Q: Which surface of the target, a regulatory protein from Pseudomonas, does this nanobody cover? Here are the sequences.

Target: MKNLSSGEFSDLSAGECLREERNRLGLKQEEMAQIGGVTRNTQGSYERNERRPDTGYLKALHGVGLDVLYVVTGVRSAPSITDISENEAALLTRVRALPPHDQETVHRMVDALGAVAERDSAGRLK

Starting nanobody: EVQLLESGGGEVQPGGSLRLSCAASGFTVSSYWMSWYRQAPGKQREWVSTIFLNGYILYAESVKGRFTISRDNAKNTLYLQMSSLRAEDTAVYYCAKLAGWNLRRGGPGASWGQGTLVTVKP

Predicted structure:
């Protein structure tokens, strides 16, 4: 499943975006249907673009992490600035101020450190 | 900074009950999806339950009606009340803070506790 960057337009239909979001959230059709107050058959029809969900459904799913903007428009929501700590914002500001070559170096460093962290986490949970 | 400390595991007879706790620090439990997972010896990690930001709760089918997830925001603690325990519930139970994406796999950005062992005698 492809995870699009904030602001990217998806060529997927609304039903396909909904299915993609359900899979991203790790939900079965019957679970998403339950949250949205519809039957599993109705959920399937939404995902196949045979019917369109109403705002009540979308509001309920927003409450459990559905990207409503993406489903409705194909454009993923940007992260809210209020979801970022002061330390995170400061780090981002400093990275943005670097020349492009140095920004790439930071990305490589983060990738390498992330790979080490994933090995440690996977080893602990296997 | 972020820490999750599970407790409450132990041995129990079939049909018995246990309450697991997960004391959180470095973040507010009500600001994240909070989940329990479990891993039996020789098996892959399995999702057990999640409480979402808005308080909506989902359970894995295998535990519905027997387990109850809850949180105490004043104590910054997540709980799992387990009842009607069965031998197949034997596992190490993990508390997790999710970044709001795949609840079944957790994924990058999730924070995990060290786990607490639950053993249901055969």
């Amino acid at each position: 499943m492809k995870n699009l960057s904030s602001g990217e337009f998806s060529d997927l239909s609304a039903g396909e975006c909904l299915r993609e979001e359900r899979n991203r959230l790790g939900l079965k059709q019957e679970e998403m249907a339950q949250i949205g107050g519809v039957t599993r058959n109705t959920q399937g029809s939404y995902e196949r673009n045979e019917r369109r969900p109403d705002t009540g459904y979308l509001k309920a799913l927003h409450g459990v992490g559905l990207d409503v903007l993406y489903v409705v428009t194909g454009v993923r929501s940007a992260p809210s600035i209020t979801d970022i700590s002061e330390n995170e914002a400061a780090l981002l500001t400093r990275v943005r101020a670097l020349p492009p070559h140095d920004q790439e170096t930071v990305h490589r460093m983060v990738d390498a450190l992330g790979a080490v962290a994933e090995r440690d986490s996977a080893g602990r949970l296997k | 900074e972020v820490q999750l400390l599970e407790s409450g595991g132990g041995e129990v007879q079939p049909g018995g009950s246990l309450r697991l706790s997960c004391a959180a620090s470095g973040f507010t439990v009500s600001s994240y999806w909070m989940s329990w997972y479990r891993q039996a010896p020789g098996k892959q990690r399995e999702w057990v339950s999640t409480i979402f930001l808005n308080g909506y709760i989902l359970y894995a089918e295998s535990v519905k009606g027997r387990f109850t997830i809850s949180r105490d925001n004043a104590k910054n603690t997540l709980y799992l009340q387990m009842s009607s325990l069965r031998a197949e519930d034997t596992a190490v139970y993990y508390c997790a803070k999710l970044a709001g994406w795949n609840l079944r796999r957790g994924g990058p950005g999730a924070s995990w506790g060290q786990g607490t062992l639950v053993t249901v005698k055969p």

A: It covers target residues N23 to I35, where a short loop links two helices, and a neighbouring patch from G63 to G65. The nanobody's CDR3 lies along that loop, while CDR1 and CDR2 reach the helices and the patch. Numbering is sequential along each chain and follows no antibody scheme. All structures and outcomes here are computed, and none is measured.

Q: Would L58I/R104K be a step backward for this binder?

A: Yes, predicted binding worsens. At the start, L58 in CDR2 rests against target E31 and I35. R104 in CDR3 forms a salt bridge with target E31, hydrogen-bonds to the G26 backbone and lies against K28 despite their like charges. The variant cannot be placed reliably, so its contacts are unknown, and neither change can be blamed alone.

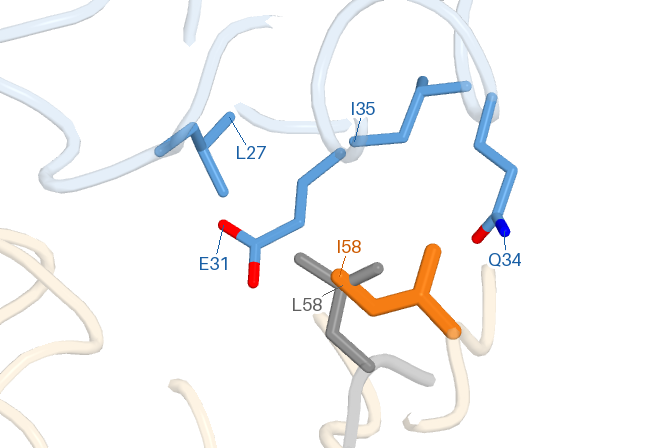
L58I beside target L27, E31, Q34 and I35, with the old side chain gray, the new one orange and target residues blue. Dashes in these pictures mark polar contacts in a single prediction; a bond that most other predictions lack is treated as absent in the text.

Q: Could N102R cost the binder some of its grip?

A: Yes, the modelled grip loosens. N102 in CDR3 hydrogen-bonds to the backbone of target N23 and R24. The variant has no dependable pose, but arginine is plausibly too long to reproduce those bonds.

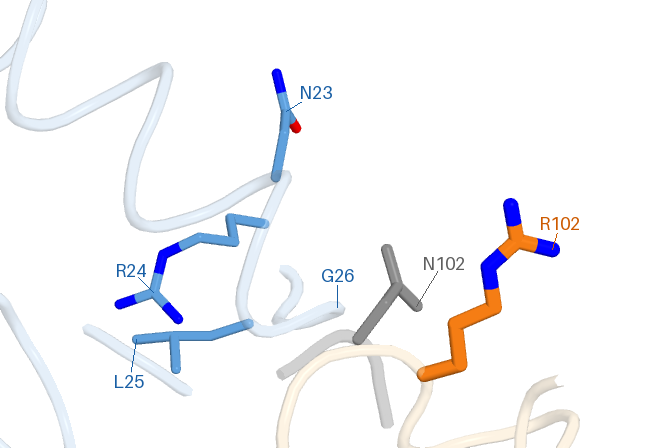
N102R beside target N23, R24, L25 and G26.

Q: Which binds more strongly, W101Y or the current lead?

A: Neither; they look equivalent in the predictions, so the starting design stays. Both rings at this CDR3 position only graze target R24 and L25, which suggests that neither contributes much.

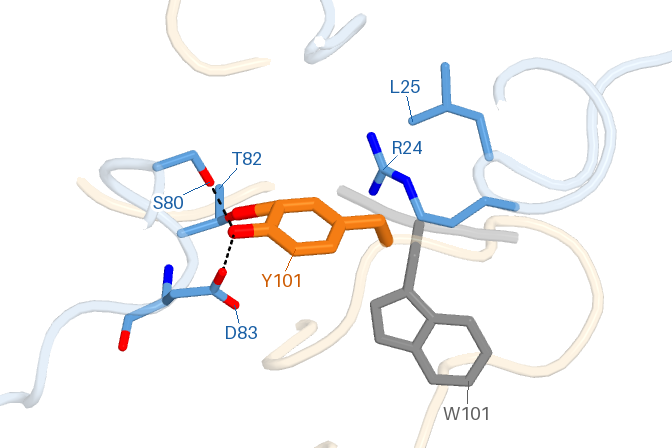
W101Y with target R24, L25, S80, T82 and D83.

Q: Is R104F predicted to strengthen or weaken binding?

A: It is predicted to weaken it. The variant's placement is uncertain, but phenylalanine can supply neither arginine's salt bridge to target E31 nor its hydrogen bond to G26. Bulk alone seems insufficient here.

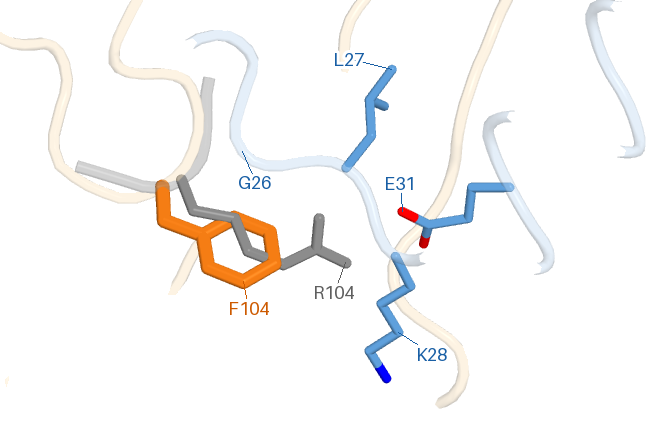
R104F, laid onto the earlier design's pose, with target G26, L27, K28 and E31.

Q: Does L103I show enhanced affinity over the current lead?

A: Yes, predicted affinity is greatly enhanced, and this becomes the current lead. Both versions of this CDR3 residue make a backbone-to-backbone hydrogen bond with target L25 and nestle against L27, so the contacts do not explain the gain. Isoleucine branches closer to the backbone and may steady the extended shape that such pairing needs.

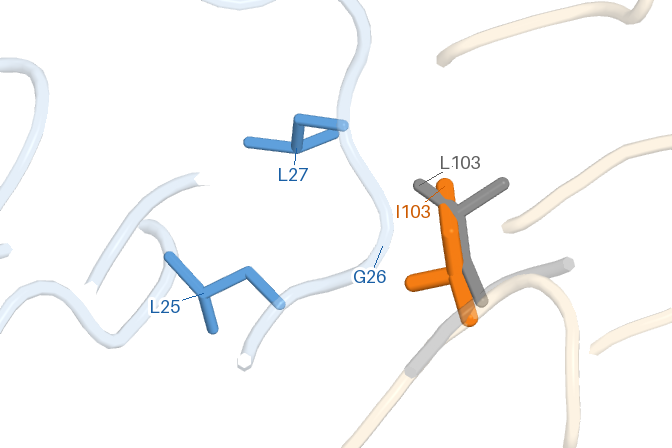
L103I beside target L25, G26 and L27.

Q: Would L58I/N102V make a stronger or a weaker candidate?

A: A much weaker one, by prediction. In the current lead, binder L58 touches target I35, while binder N102 bonds to the backbone of target N23 and R24 and leans on R24 and L25. No trustworthy pose emerges for the variant. Valine's side chain cannot make hydrogen bonds, a possible cause, though L58I may contribute too.

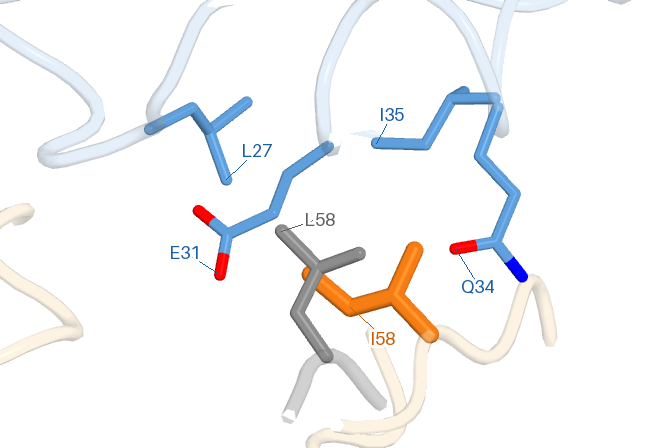
L58I with target L27, E31, Q34 and I35.

Q: Would I57P/W101G be a step backward?

A: No, it is a predicted step forward, and both changes join L103I in the current lead. Position 57 in CDR2 has no lasting target contact either way, and glycine, like tryptophan, only brushes target R24 and L25. Binder N102 even loses a hydrogen bond to the target's R24 backbone. The contacts leave the gain unexplained; a stiffer CDR2 or a more pliable CDR3 might be responsible.

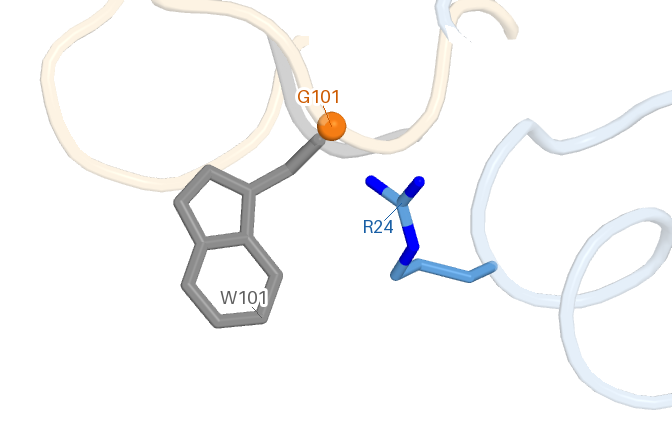
W101G beside target R24.

Q: Could G101D/R104D cost the binder some grip?

A: Yes, the computed grip loosens. Binder D101 gains a hydrogen bond from its backbone to target R24, but D104 keeps none of arginine's contacts with target G26, K28 and E31. Other contacts shift: binder W33 leaves target L25 and G65, for example, while binder Y56 gains a bond to the target's Q34 backbone. A short acid probably suits the neighbourhood of target E31 poorly, although this trial does not separate the changes.

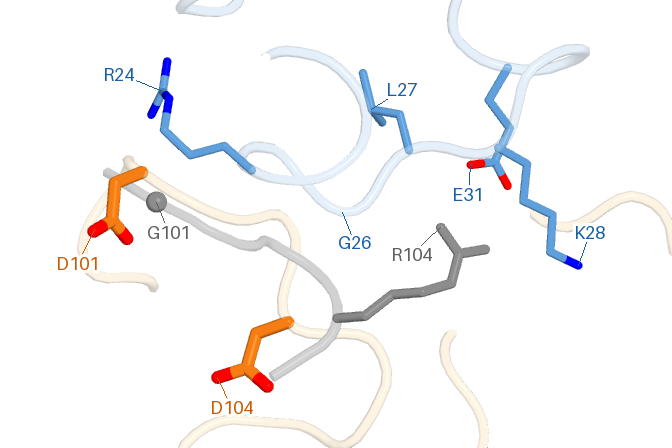
G101D/R104D with target R24, G26, L27, K28 and E31.

Q: How does F52Y/L58D rank against the current lead?

A: The current lead is predicted to bind far more strongly. Its F52 in CDR2 sits on target V64, and its L58 on target E31 and I35. The variant finds no convincing position. Both changes add polarity at largely greasy contacts, and aspartate could repel target E31, so either might do the harm.

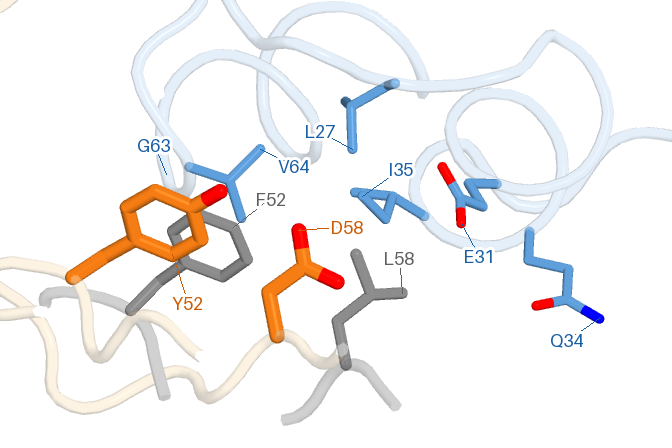
F52Y/L58D with target residues including E31, I35, G63 and V64.

Q: Is Y56R expected to strengthen or weaken binding?

A: It is expected to weaken it sharply. Y56 in CDR2 hydrogen-bonds to target Q34 and presses against I35. Arginine still reaches I35 but loses the bond, suggesting that mere contact is no substitute for tyrosine's flat ring and well-placed hydroxyl.

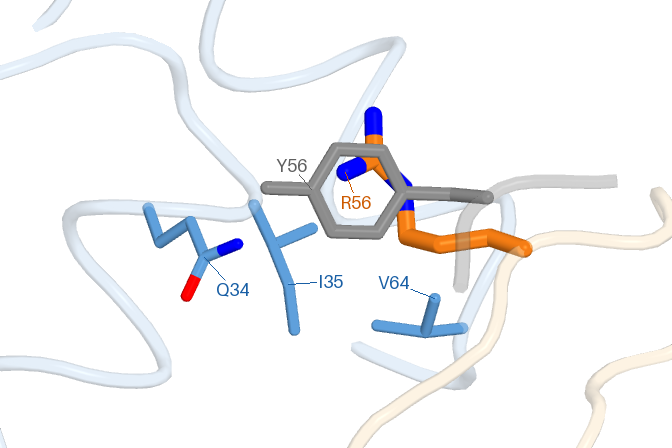
Y56R beside target Q34, I35 and V64.

Q: Does Y56N improve on the current lead's affinity?

A: No, predicted affinity is greatly diminished. Asparagine holds neither target Q34 nor I35, and binder L58 also slips off I35. Although it can form hydrogen bonds, asparagine is probably too short to span the gap that tyrosine fills.

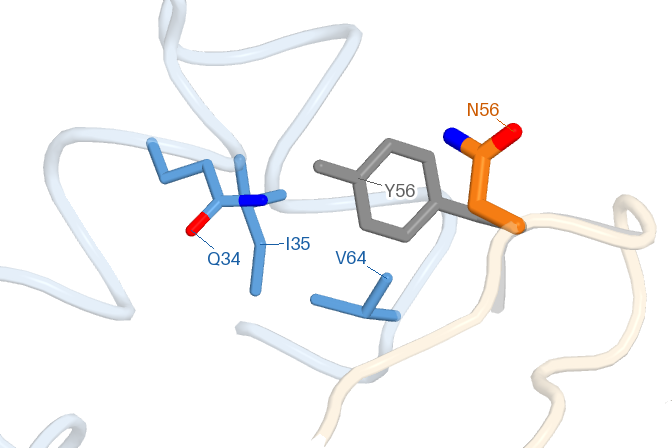
Y56N beside target Q34, I35 and V64.

Q: Would N102T be a stronger or a weaker candidate?

A: Far weaker, the predictions suggest. In the current lead, N102 hydrogen-bonds to the backbone of target N23, pairs backbone to backbone with R24 and touches L25. The variant's pose is unresolved. Since long arginine and short, branched threonine both fare worse, the site seems to prefer asparagine's particular shape and amide group.

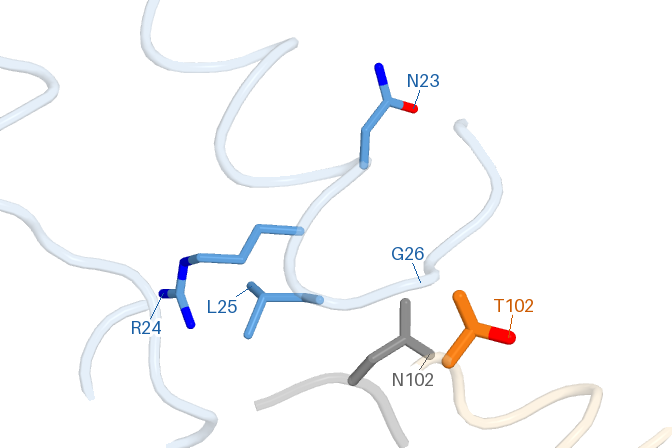
N102T beside target N23, R24, L25 and G26.

Q: Would L53S set the binder back?

A: No, predicted binding moves forward, and L53S enters the current lead. Neither leucine nor serine at this CDR2 position contacts the target consistently, so there is no direct explanation. An effect on the loop's shape is possible.

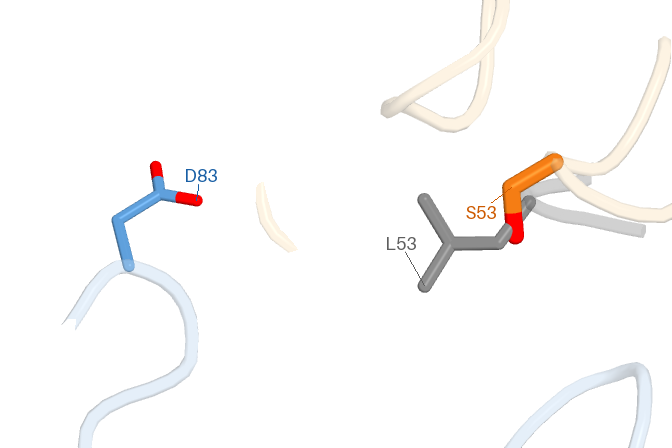
L53S with target D83.

Q: Could V29I loosen the binder's grip?

A: No, the modelled grip stays about as before, and the change is not kept. This CDR1 position makes no stable target contact with either side chain, which fits a neutral result.

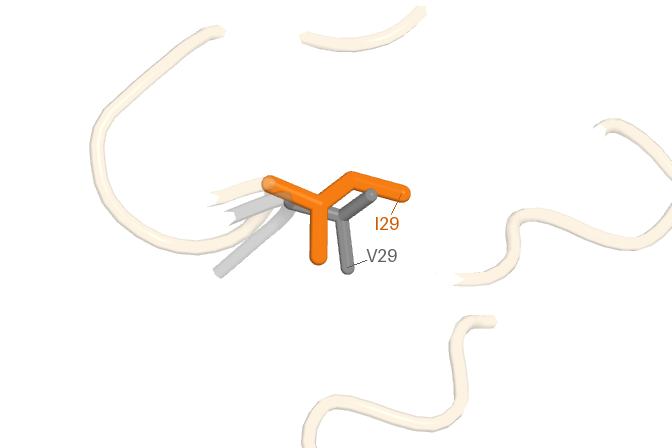
V29I, with no target residue close enough to be drawn.

Q: Which binds more strongly, Y56V/L58M or the current lead?

A: The current lead does, by prediction. Methionine preserves leucine's contacts with target E31 and I35. Valine, however, gives up tyrosine's hydrogen bonds to target Q34 and its packing on I35, and merely skims V64. That points toward Y56V, though the pairing prevents a firm verdict.

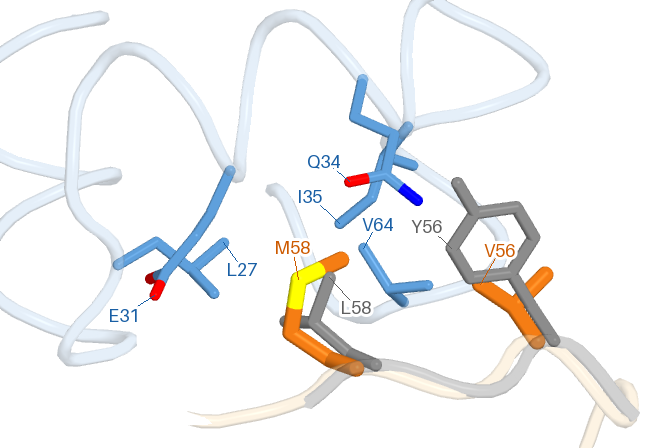
Y56V/L58M with target L27, E31, Q34, I35 and V64.

Q: Is N54Y/Y56V predicted to strengthen or weaken binding?

A: It is predicted to weaken it greatly. In CDR2, Y54 settles against target G63 and V64, which N54 hardly reaches, but V56 loses tyrosine's hold on target Q34 and I35. Binder W33 also parts from target L25, and the binder's framework K64 loses its hydrogen bond to target Q34. The added packing apparently cannot offset these losses, and the larger ring may itself disturb the fit.

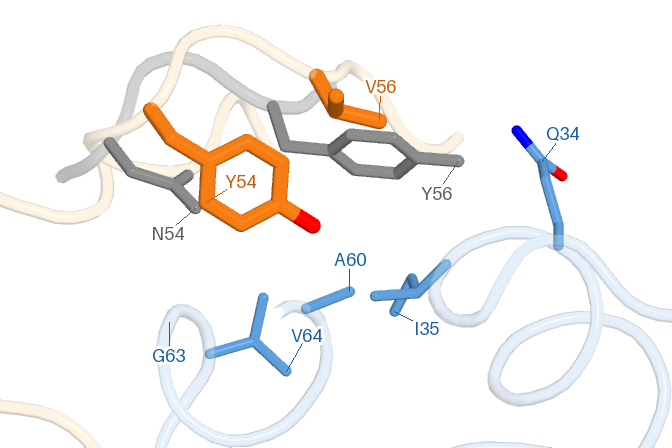
N54Y/Y56V with target Q34, I35, A60, G63 and V64.

Q: Which design comes out best overall?

A: The one carrying L53S/I57P/W101G/L103I. It is predicted to bind far better than the start, and its interface is modelled with confidence.

Its sequence: EVQLLESGGGEVQPGGSLRLSCAASGFTVSSYWMSWYRQAPGKQREWVSTIFSNGYPLYAESVKGRFTISRDNAKNTLYLQMSSLRAEDTAVYYCAKLAGGNIRRGGPGASWGQGTLVTVKP

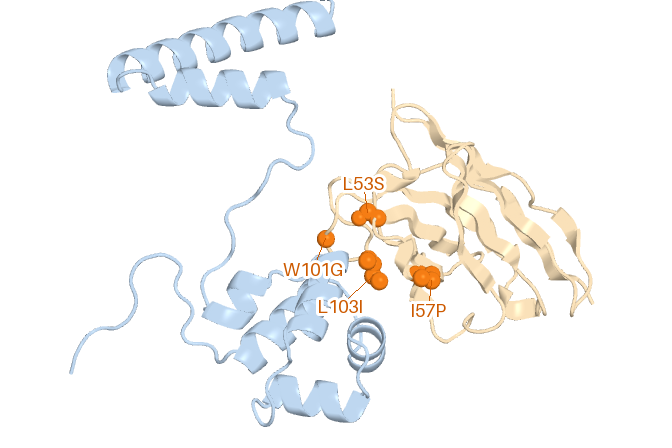
The whole final complex, with the target pale blue, the binder pale orange and the side chains that differ from the start as orange spheres.

Q: What does this target want from a binder?

A: The predictions favor a CDR3 that follows the target's backbone: asparagine at 102 beside target L25, isoleucine at 103 pairing with L25 and resting on L27, and arginine at 104 reaching G26 and E31. In CDR2 they favor tyrosine at 56, which both bonds to target Q34 and covers I35. Binder W33, F52 and L58 supply hydrophobic packing around target L25, V64 and I35, though no trial isolates their roles. Binder S53 and the pair P57 and G101 are also favored, for reasons the contacts do not reveal.

The predictions argue against replacing binder Y56, N102 or R104, even with residues that offer bulk or polarity of their own. More tentatively, since those changes come in pairs, they argue against placing acidic side chains near target E31.